The target was an ABM domain-containing protein from Mycobacteriaceae.

Target sequence: MRRAAVVQYHTSADSAGHNRNLIEEVLIELAARDPGGLDYQVFQFEDGTGFLHLAVFDGTADPFADCAADREFHRELEQRLATPPIISRAMLIGAYFGRNR

Starting nanobody (VHH), numbered sequentially rather than by an antibody scheme: EVQLVESGGGLVQPGGSLRLSCAASGFTFTKYSYIGWVRRAPGKGEELVARIYLYNNDTSYADSVKGRFTISADISKNTAYLQMNSLRVEDTAVYYCAKLWLIPITDEYRATYWGQGTLVTVSS

In silico complex, binder last:
Amino acid sequence: MRRAAVVQYHTSADSAGHNRNLIEEVLIELAARDPGGLDYQVFQFEDGTGFLHLAVFDGTADPFADCAADREFHRELEQRLATPPIISRAMLIGAYFGRNR
Amino acid sequence: EVQLVESGGGLVQPGGSLRLSCAASGFTFTKYSYIGWVRRAPGKGEELVARIYLYNNDTSYADSVKGRFTISADISKNTAYLQMNSLRVEDTAVYYCAKLWLIPITDEYRATYWGQGTLVTVSS
Repeated sequence: MRRAAVVQYHTSADSAGHNRNLIEEVLIELAARDPGGLDYQVFQFEDGTGFLHLAVFDGTADPFADCAADREFHRELEQRLATPPIISRAMLIGAYFGRNR
Repeated sequence: EVQLVESGGGLVQPGGSLRLSCAASGFTFTKYSYIGWVRRAPGKGEELVARIYLYNNDTSYADSVKGRFTISADISKNTAYLQMNSLRVEDTAVYYCAKLWLIPITDEYRATYWGQGTLVTVSS
């Protein structure tokens, strides 16, 4: 089974847009570098300030290690937070990716 | 400009004590900050010797320094500290203050900001 990390938090309202932009830069860099070994999804909750990061890993290497945008995301994350991050470790037990249309 | 400036290093005899300070400027430590002290000795890689999570003042220490070193922080002064007691020759290293984040899957820490370091030499 593949290992997973789930990180949940809320930002301040004033920081939510910037937080989303920083996450988008991480996703752009990951797509360009294509390091492999990672399925990564990030959700913004309907309240506009809640975020959930879901990362599923294939191995022991950290695919974010050489990701400059990930370093930028974390650089001042504590300045954007309104709640402490909740980190949960899990195992992927299954997935279904159905097509629409 | 973001800076972490360490001070308090020097030459000390075995069994002695030093207190290191780390003053932050250009950003503010918050209750969500992780702060650590990392040392680099000749012929060794980096070692995270102490770290504190300011939300709940949770601390951890490397086995090599447990019971001898104490990390603390004062948010109102934007400063972190490392009290080093019962110093040994093997504690000789450059000590760096770092602002950290926790890597969720590995449970390891990485630095977002580093200081320039302060040298601690433990020698007779």

All structures and outcomes described here were predicted by computation, and none was tested experimentally.

## Round 1: Ser33 and Asp107

With p.Ser33Arg and p.Asp107Trp, the nanobody ranked far worse than the starting design, which remained the current lead. Binder Ser33 in CDR1 had hydrogen-bonded to target Glu78, and Asp107 in CDR3 had formed a salt bridge with target Arg89. The variant could not be placed reliably, so crowding by the larger side chains and loss of the charge pair were only possible explanations.

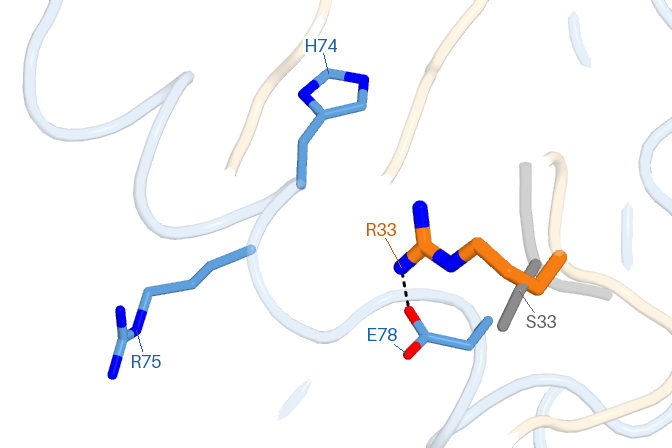
The p.Ser33Arg mutation, with the old side chain in gray, the new one in orange, and target His74, Arg75 and Glu78 in blue. Each close-up shows one of several predicted models, with close polar atoms joined by dashes; the text follows the consensus of the predictions, so the two can differ.

## Round 2: Tyr32 and Ser33

The mutations p.Tyr32Leu and p.Ser33Thr weakened predicted binding. The binder's Tyr32 had lain against target Glu78 and the stretch from Leu81 to Pro84, hydrogen-bonding to the Ala82 backbone. Leucine reached only Leu81 and Pro84, while binder Thr33 lost the serine's bond to Glu78. New packing by CDR3 apparently did not compensate.

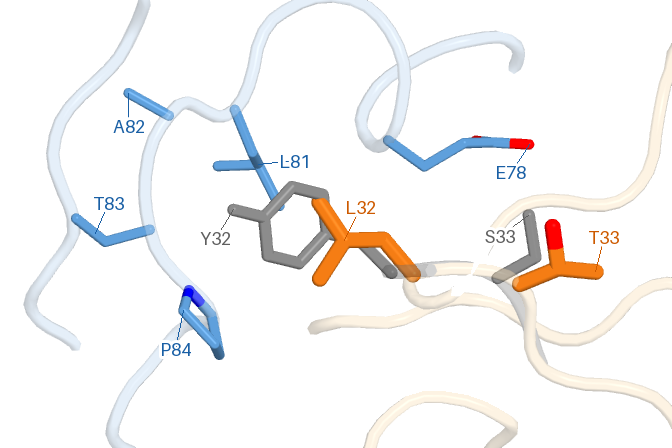
The p.Tyr32Leu and p.Ser33Thr mutations beside target Glu78 and Leu81 to Pro84.

## Round 3: Ser33 and Thr112

Combining p.Ser33Lys with p.Thr112His left the design far behind in the prediction. Binder Thr112, in CDR3, had rested against target His74 and Arg75, but no dependable arrangement emerged for the new complex. Although lysine might seem a natural partner for target Glu78, this result and Round 1 suggested that a long cation fitted poorly at position 33. Neither round isolated that effect.

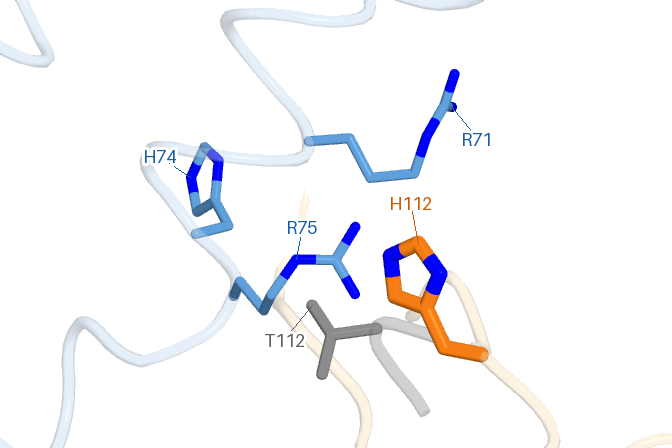
The p.Thr112His mutation near target Arg71, His74 and Arg75, with the variant superimposed on the earlier design's pose.

## Round 4: Ser33 and Thr112 revisited

The modelled interaction got weaker with p.Ser33Thr and p.Thr112Gln. Binder Thr33 kept the hydrogen bond to target Glu78, and Gln112 bonded to the backbone of target Arg75, but the old threonine's packing against His74 and Arg75 disappeared. The nanobody shifted, gaining some contacts while its Thr28 and Lys99 lost hydrogen bonds to the target helix, which may have accounted for the decline.

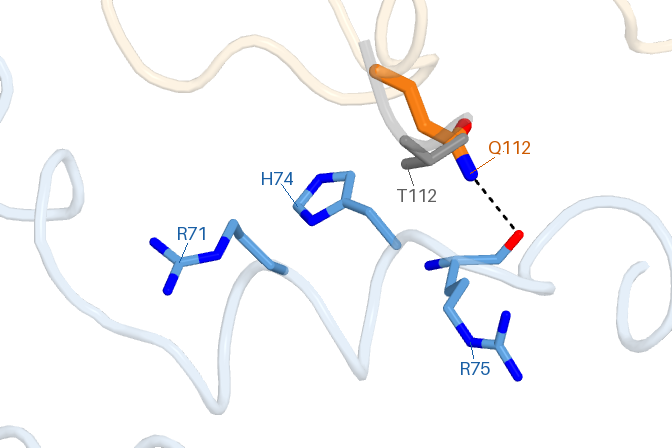
The p.Thr112Gln mutation with target Arg71, His74 and Arg75.

## Round 5: Thr30 and Tyr32

The variant carrying p.Thr30Asn and p.Tyr32Phe ranked better and became the current lead. Binder Asn30 preserved the packing against target Glu78 and added a hydrogen bond to its backbone, a role well suited to an amide. Phe32 covered the same target residues as tyrosine without the bond to Ala82. The ring therefore seemed to matter more than the hydroxyl, though either mutation could have supplied the gain.

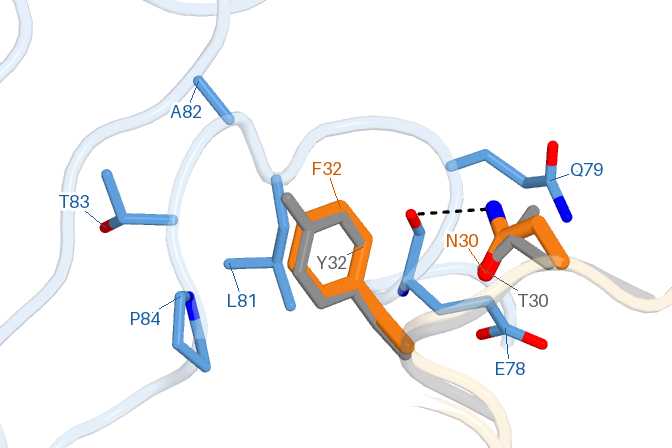
The p.Tyr32Phe and p.Thr30Asn mutations alongside target Glu78, Gln79 and Leu81 to Pro84.

## Round 6: Thr28, Tyr55 and Arg110

Predicted binding was much weaker after p.Thr28Leu, p.Tyr55Ala and p.Arg110Gln. Binder residue 28 still bonded to target Gln79 through its backbone. In CDR2, alanine gave up the tyrosine's contact with target Pro84, and in CDR3, glutamine reduced a salt bridge with target Asp62 to a hydrogen bond. The pose moved, and binder Pro104 and Ile105 lost packing on a target strand, suggesting that the damage spread beyond the mutated sites.

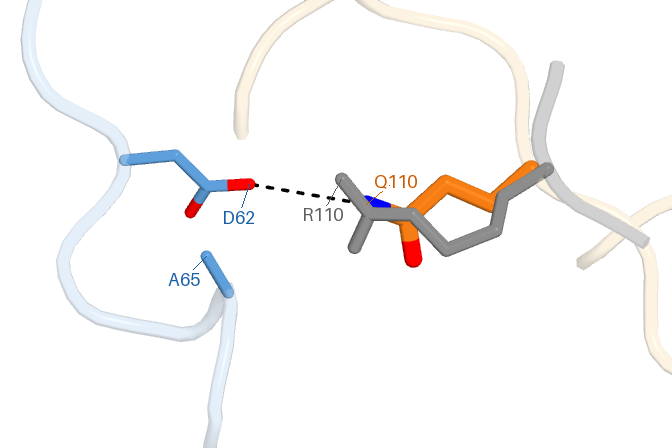
The p.Arg110Gln mutation near target Asp62 and Ala65.

## Round 7: Phe32, Trp101 and Pro104

Together, p.Phe32Tyr, p.Trp101Arg and p.Pro104Arg came out behind the current lead in the prediction. Binder Tyr32 recovered its bond to target Ala82, and Arg101 added salt bridges with target Asp62 and Asp70. Arg104, however, lost the proline's contact with target Val7 and brought a positive charge close to target Arg89. That repulsion may have helped outweigh the new polar contacts.

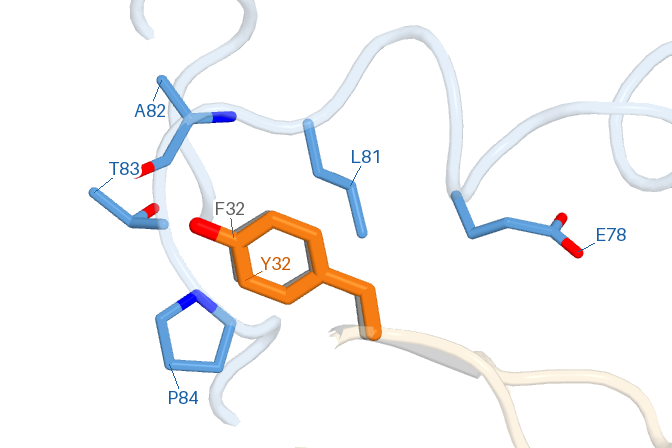
The p.Phe32Tyr mutation against target Glu78 and Leu81 to Pro84.

## Round 8: Thr28 and Lys99

The pair p.Thr28Met and p.Lys99Glu ranked far worse. Binder Lys99 in CDR3 had formed a salt bridge with target Glu78 and a hydrogen bond to the backbone of target Arg75. No trustworthy pose was obtained for the variant, but the charge reversal was the likelier culprit, since glutamate would repel Glu78 and could not donate that bond.

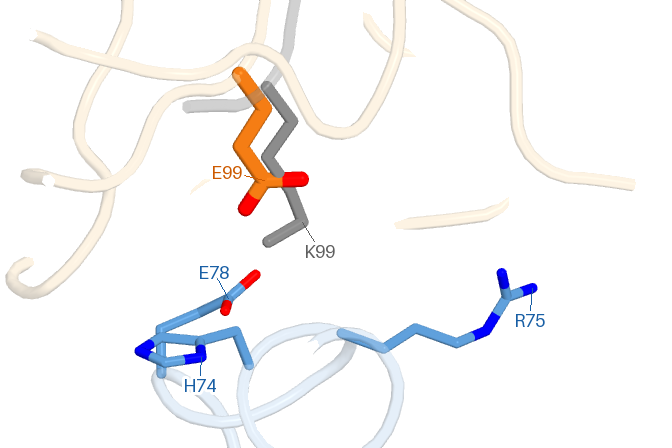
The p.Lys99Glu mutation with target His74, Arg75 and Glu78.

## Round 9: Phe27 and Pro104

With p.Phe27His and p.Pro104Ser, the modelled interaction got stronger, and both mutations joined the current lead. Binder Phe27 had only grazed target Glu78, whereas histidine hydrogen-bonded to it. Ser104 kept the backbone bond to target Arg89 but no longer touched target Val7.

Nearby, binder Ile103 took up the Val7 contact and Leu102 settled against target Leu77 and Glu78, perhaps because removing proline freed the loop. The gain came even though binder Asp107 lost its salt bridge.

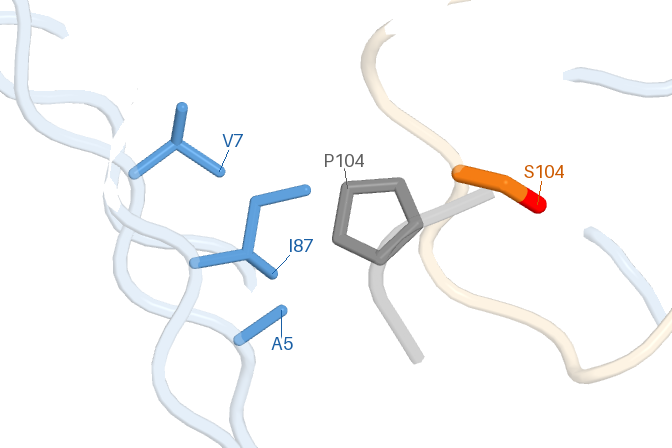
The p.Pro104Ser mutation beside target Ala5, Val7 and Ile87.

## Round 10: Thr28, Ile103 and Ile105

The combination of p.Thr28Lys, p.Ile103Phe and p.Ile105Phe came out ahead in the prediction and became the current lead. Binder Lys28 retained the backbone bond to target Gln79. Phe103 kept the isoleucine's partners on the target (Val7, His74, Leu77, Pro85 and Ile87) and added Phe73.

Binder Phe105 gave up target Pro63 but stayed against Ala5, Phe57 and Phe64, reached Val7, Tyr40 and Ala55, and gained a backbone bond to Arg3. The larger rings probably filled this mostly hydrophobic surface more completely, although their separate contributions were unknown.

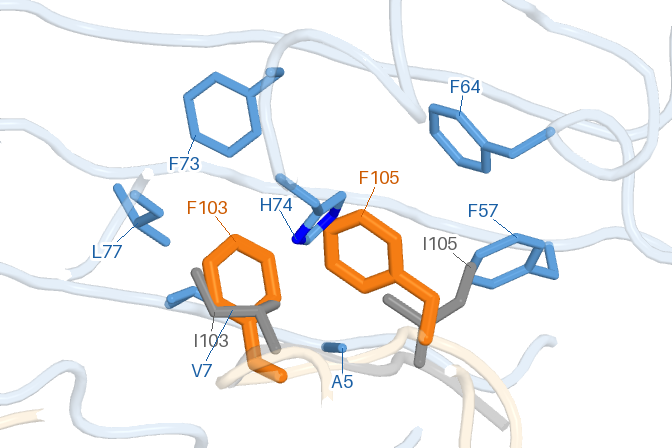
The p.Ile105Phe and p.Ile103Phe mutations among target Ala5, Val7, Phe57, Phe64, Phe73, His74 and Leu77.

## Round 11: Tyr53 and Phe105

Introducing p.Tyr53Trp and p.Phe105Trp left predicted binding essentially unchanged, and the current lead was retained. Either ring at binder position 53 lay against target Pro84. Trp105 kept much of the phenylalanine's packing and hydrogen-bonded to target Asp70, but the backbone bond to target Arg3 was lost, as was the salt bridge from binder Arg110. Gains and losses appeared to cancel.

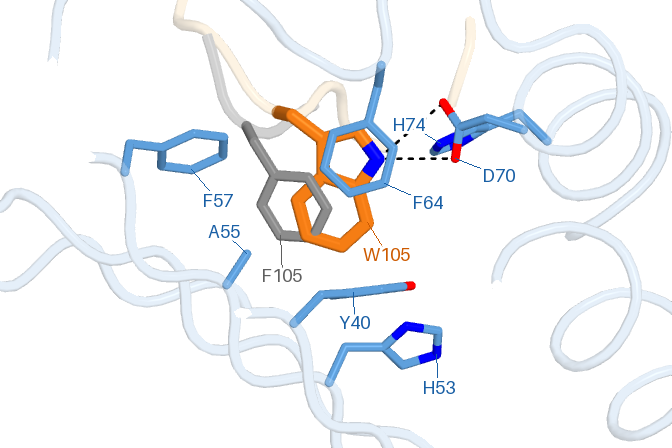
The p.Phe105Trp mutation amid target Tyr40, His53, Ala55, Phe57, Phe64, Asp70 and His74.

## Round 12: His27 and Trp101

The design bearing p.His27Tyr and p.Trp101Leu ranked worse. In the current lead, His27 hydrogen-bonded to target Glu76 and Glu78; tyrosine touched both but bonded only to Glu78. Binder Tyr113 also lost its bond to Glu76. The smaller Leu101 reached target His74 but no longer Arg71, so either mutation could have been responsible.

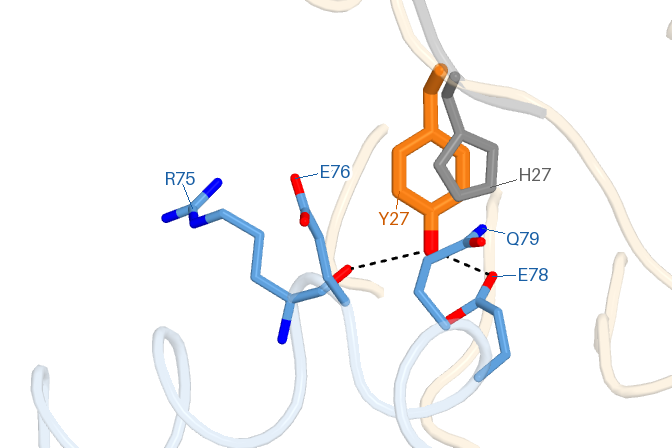
The p.His27Tyr mutation near target Arg75, Glu76, Glu78 and Gln79.

## Round 13: Lys28 and Phe105

The mutations p.Lys28Val and p.Phe105His weakened the modelled interaction. Binder Val28 maintained the backbone bond to target Gln79. His105 still met target Tyr40, Phe57 and Phe64 but lost Ala5, Val7 and Ala55, suggesting that a smaller, more polar ring suited this nonpolar patch less well. Binder His27 and Lys99 lost hydrogen bonds too.

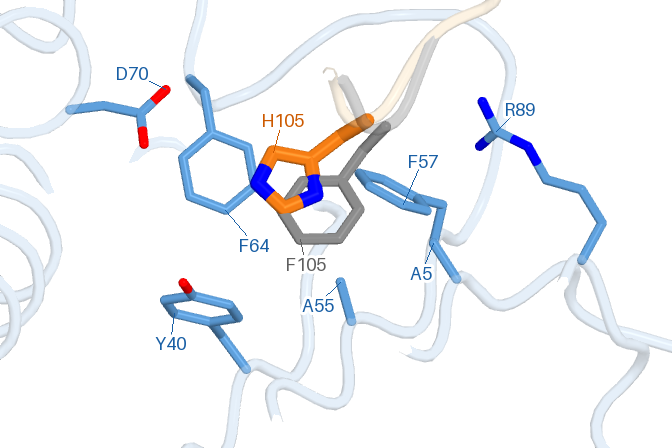
The p.Phe105His mutation with target Ala5, Tyr40, Ala55, Phe57, Phe64, Asp70 and Arg89.

## Round 14: Phe32, Asp107 and Thr112

Predicted binding was weaker with p.Phe32Ile, p.Asp107Glu and p.Thr112Tyr. Binder Glu107 formed a salt bridge with target Arg89, and Tyr112 hydrogen-bonded to target Glu78. In CDR1, however, Ile32 missed target Ala82, while His27 and Asn30 lost their respective bonds to target Glu78 and Gln79. The disturbance there seemed to cost more than CDR3 gained.

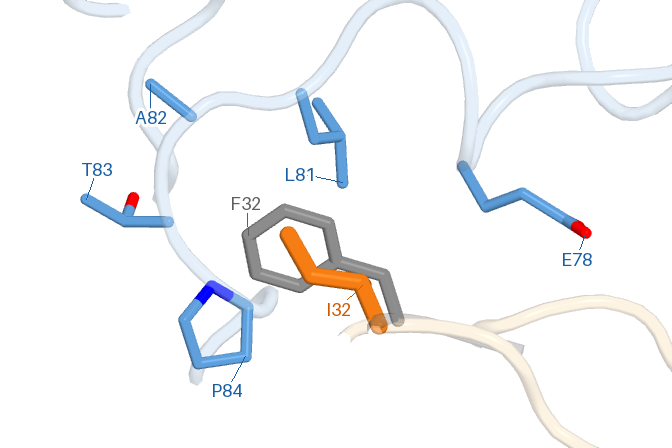
The p.Phe32Ile mutation beside target Glu78 and Leu81 to Pro84.

## Round 15: Asn30, Phe103 and Tyr113

A variant with p.Asn30Leu, p.Phe103Asn and p.Tyr113Asp fell far behind in the prediction. Binder Leu30 touched target Glu78 and Gln79 without the amide's hydrogen bonds, and Asp113 traded a bond to target Glu76 for a salt bridge with Arg75. Binder Asn103 bonded to target Asp62 and left the phenylalanine's entire, largely hydrophobic site, plausibly the heaviest loss.

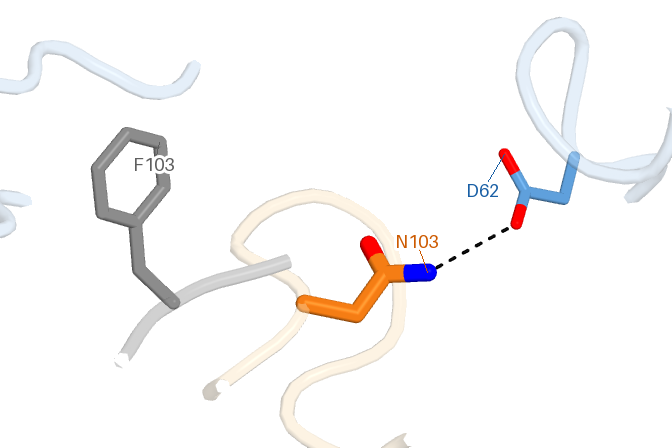
The p.Phe103Asn mutation and target Asp62, with the old binder superimposed on the new pose.

## Round 16: Asn30, Tyr55 and Arg110

With p.Asn30Ile, p.Tyr55Phe and p.Arg110Gly, the design ranked worse than the current lead. Binder Phe55 preserved the contact with target Pro84. Ile30 offered target Glu78 and Gln79 only packing, and Gly110 had no side chain to pair with target Asp62. The missing polar contacts were the likely cause.

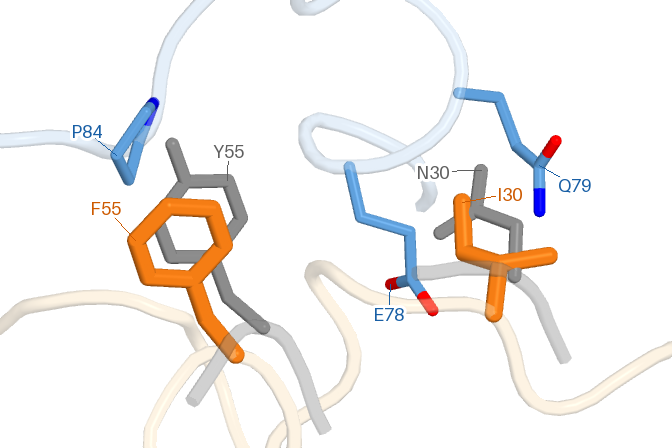
The p.Asn30Ile and p.Tyr55Phe mutations with target Glu78, Gln79 and Pro84.

## The final design and the target's preferences

The Round 10 design was the best overall and ranked far better than the start. It carried p.Phe27His, p.Thr28Lys, p.Thr30Asn, p.Tyr32Phe, p.Ile103Phe, p.Pro104Ser and p.Ile105Phe.

Final sequence: EVQLVESGGGLVQPGGSLRLSCAASGHKFNKFSYIGWVRRAPGKGEELVARIYLYNNDTSYADSVKGRFTISADISKNTAYLQMNSLRVEDTAVYYCAKLWLFSFTDEYRATYWGQGTLVTVSS

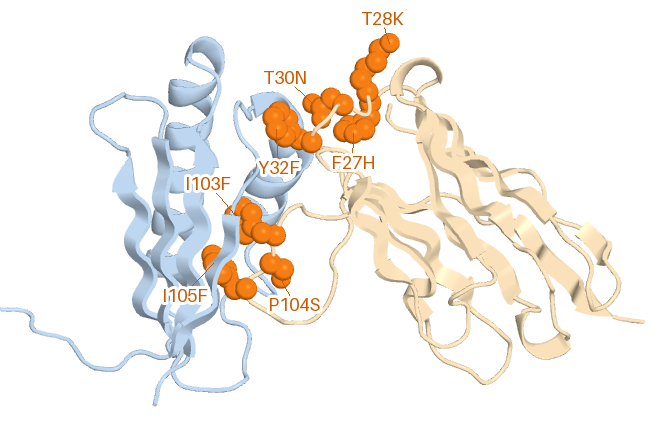
The whole final complex, with the target in pale blue, the binder in pale orange, and side chains that differ from the start as orange spheres.

Because mutations always came in groups, preferences at single positions remained inferences. The predictions favored large aromatic residues at binder positions 103 and 105, covering the target surface around Val7, Phe57, Phe64 and Phe73. Phenylalanine served at both, and tryptophan appeared tolerable at 105. They also favored binder Phe32 along target Leu81 to Pro84, with rings at 53 and 55 meeting the same proline, and binder Trp101 and Leu102 against the target helix.

Around target Glu76, Glu78 and Gln79, the predictions favored hydrogen-bond donors, namely binder His27, Asn30, Tyr113 and the positively charged Lys99. Binder Arg110 supplied another charge pair with target Asp62, while position 28 bonded through its backbone with a variety of side chains.

The changes to avoid, as modelled, were long cations at binder positions 33 and 104, an acid at 99, aliphatic residues at 30 and 32, smaller polar residues at 103 and 105, and loss of the charge at 110. New salt bridges did not rescue designs that gave up packing or hydrogen bonds at these key positions.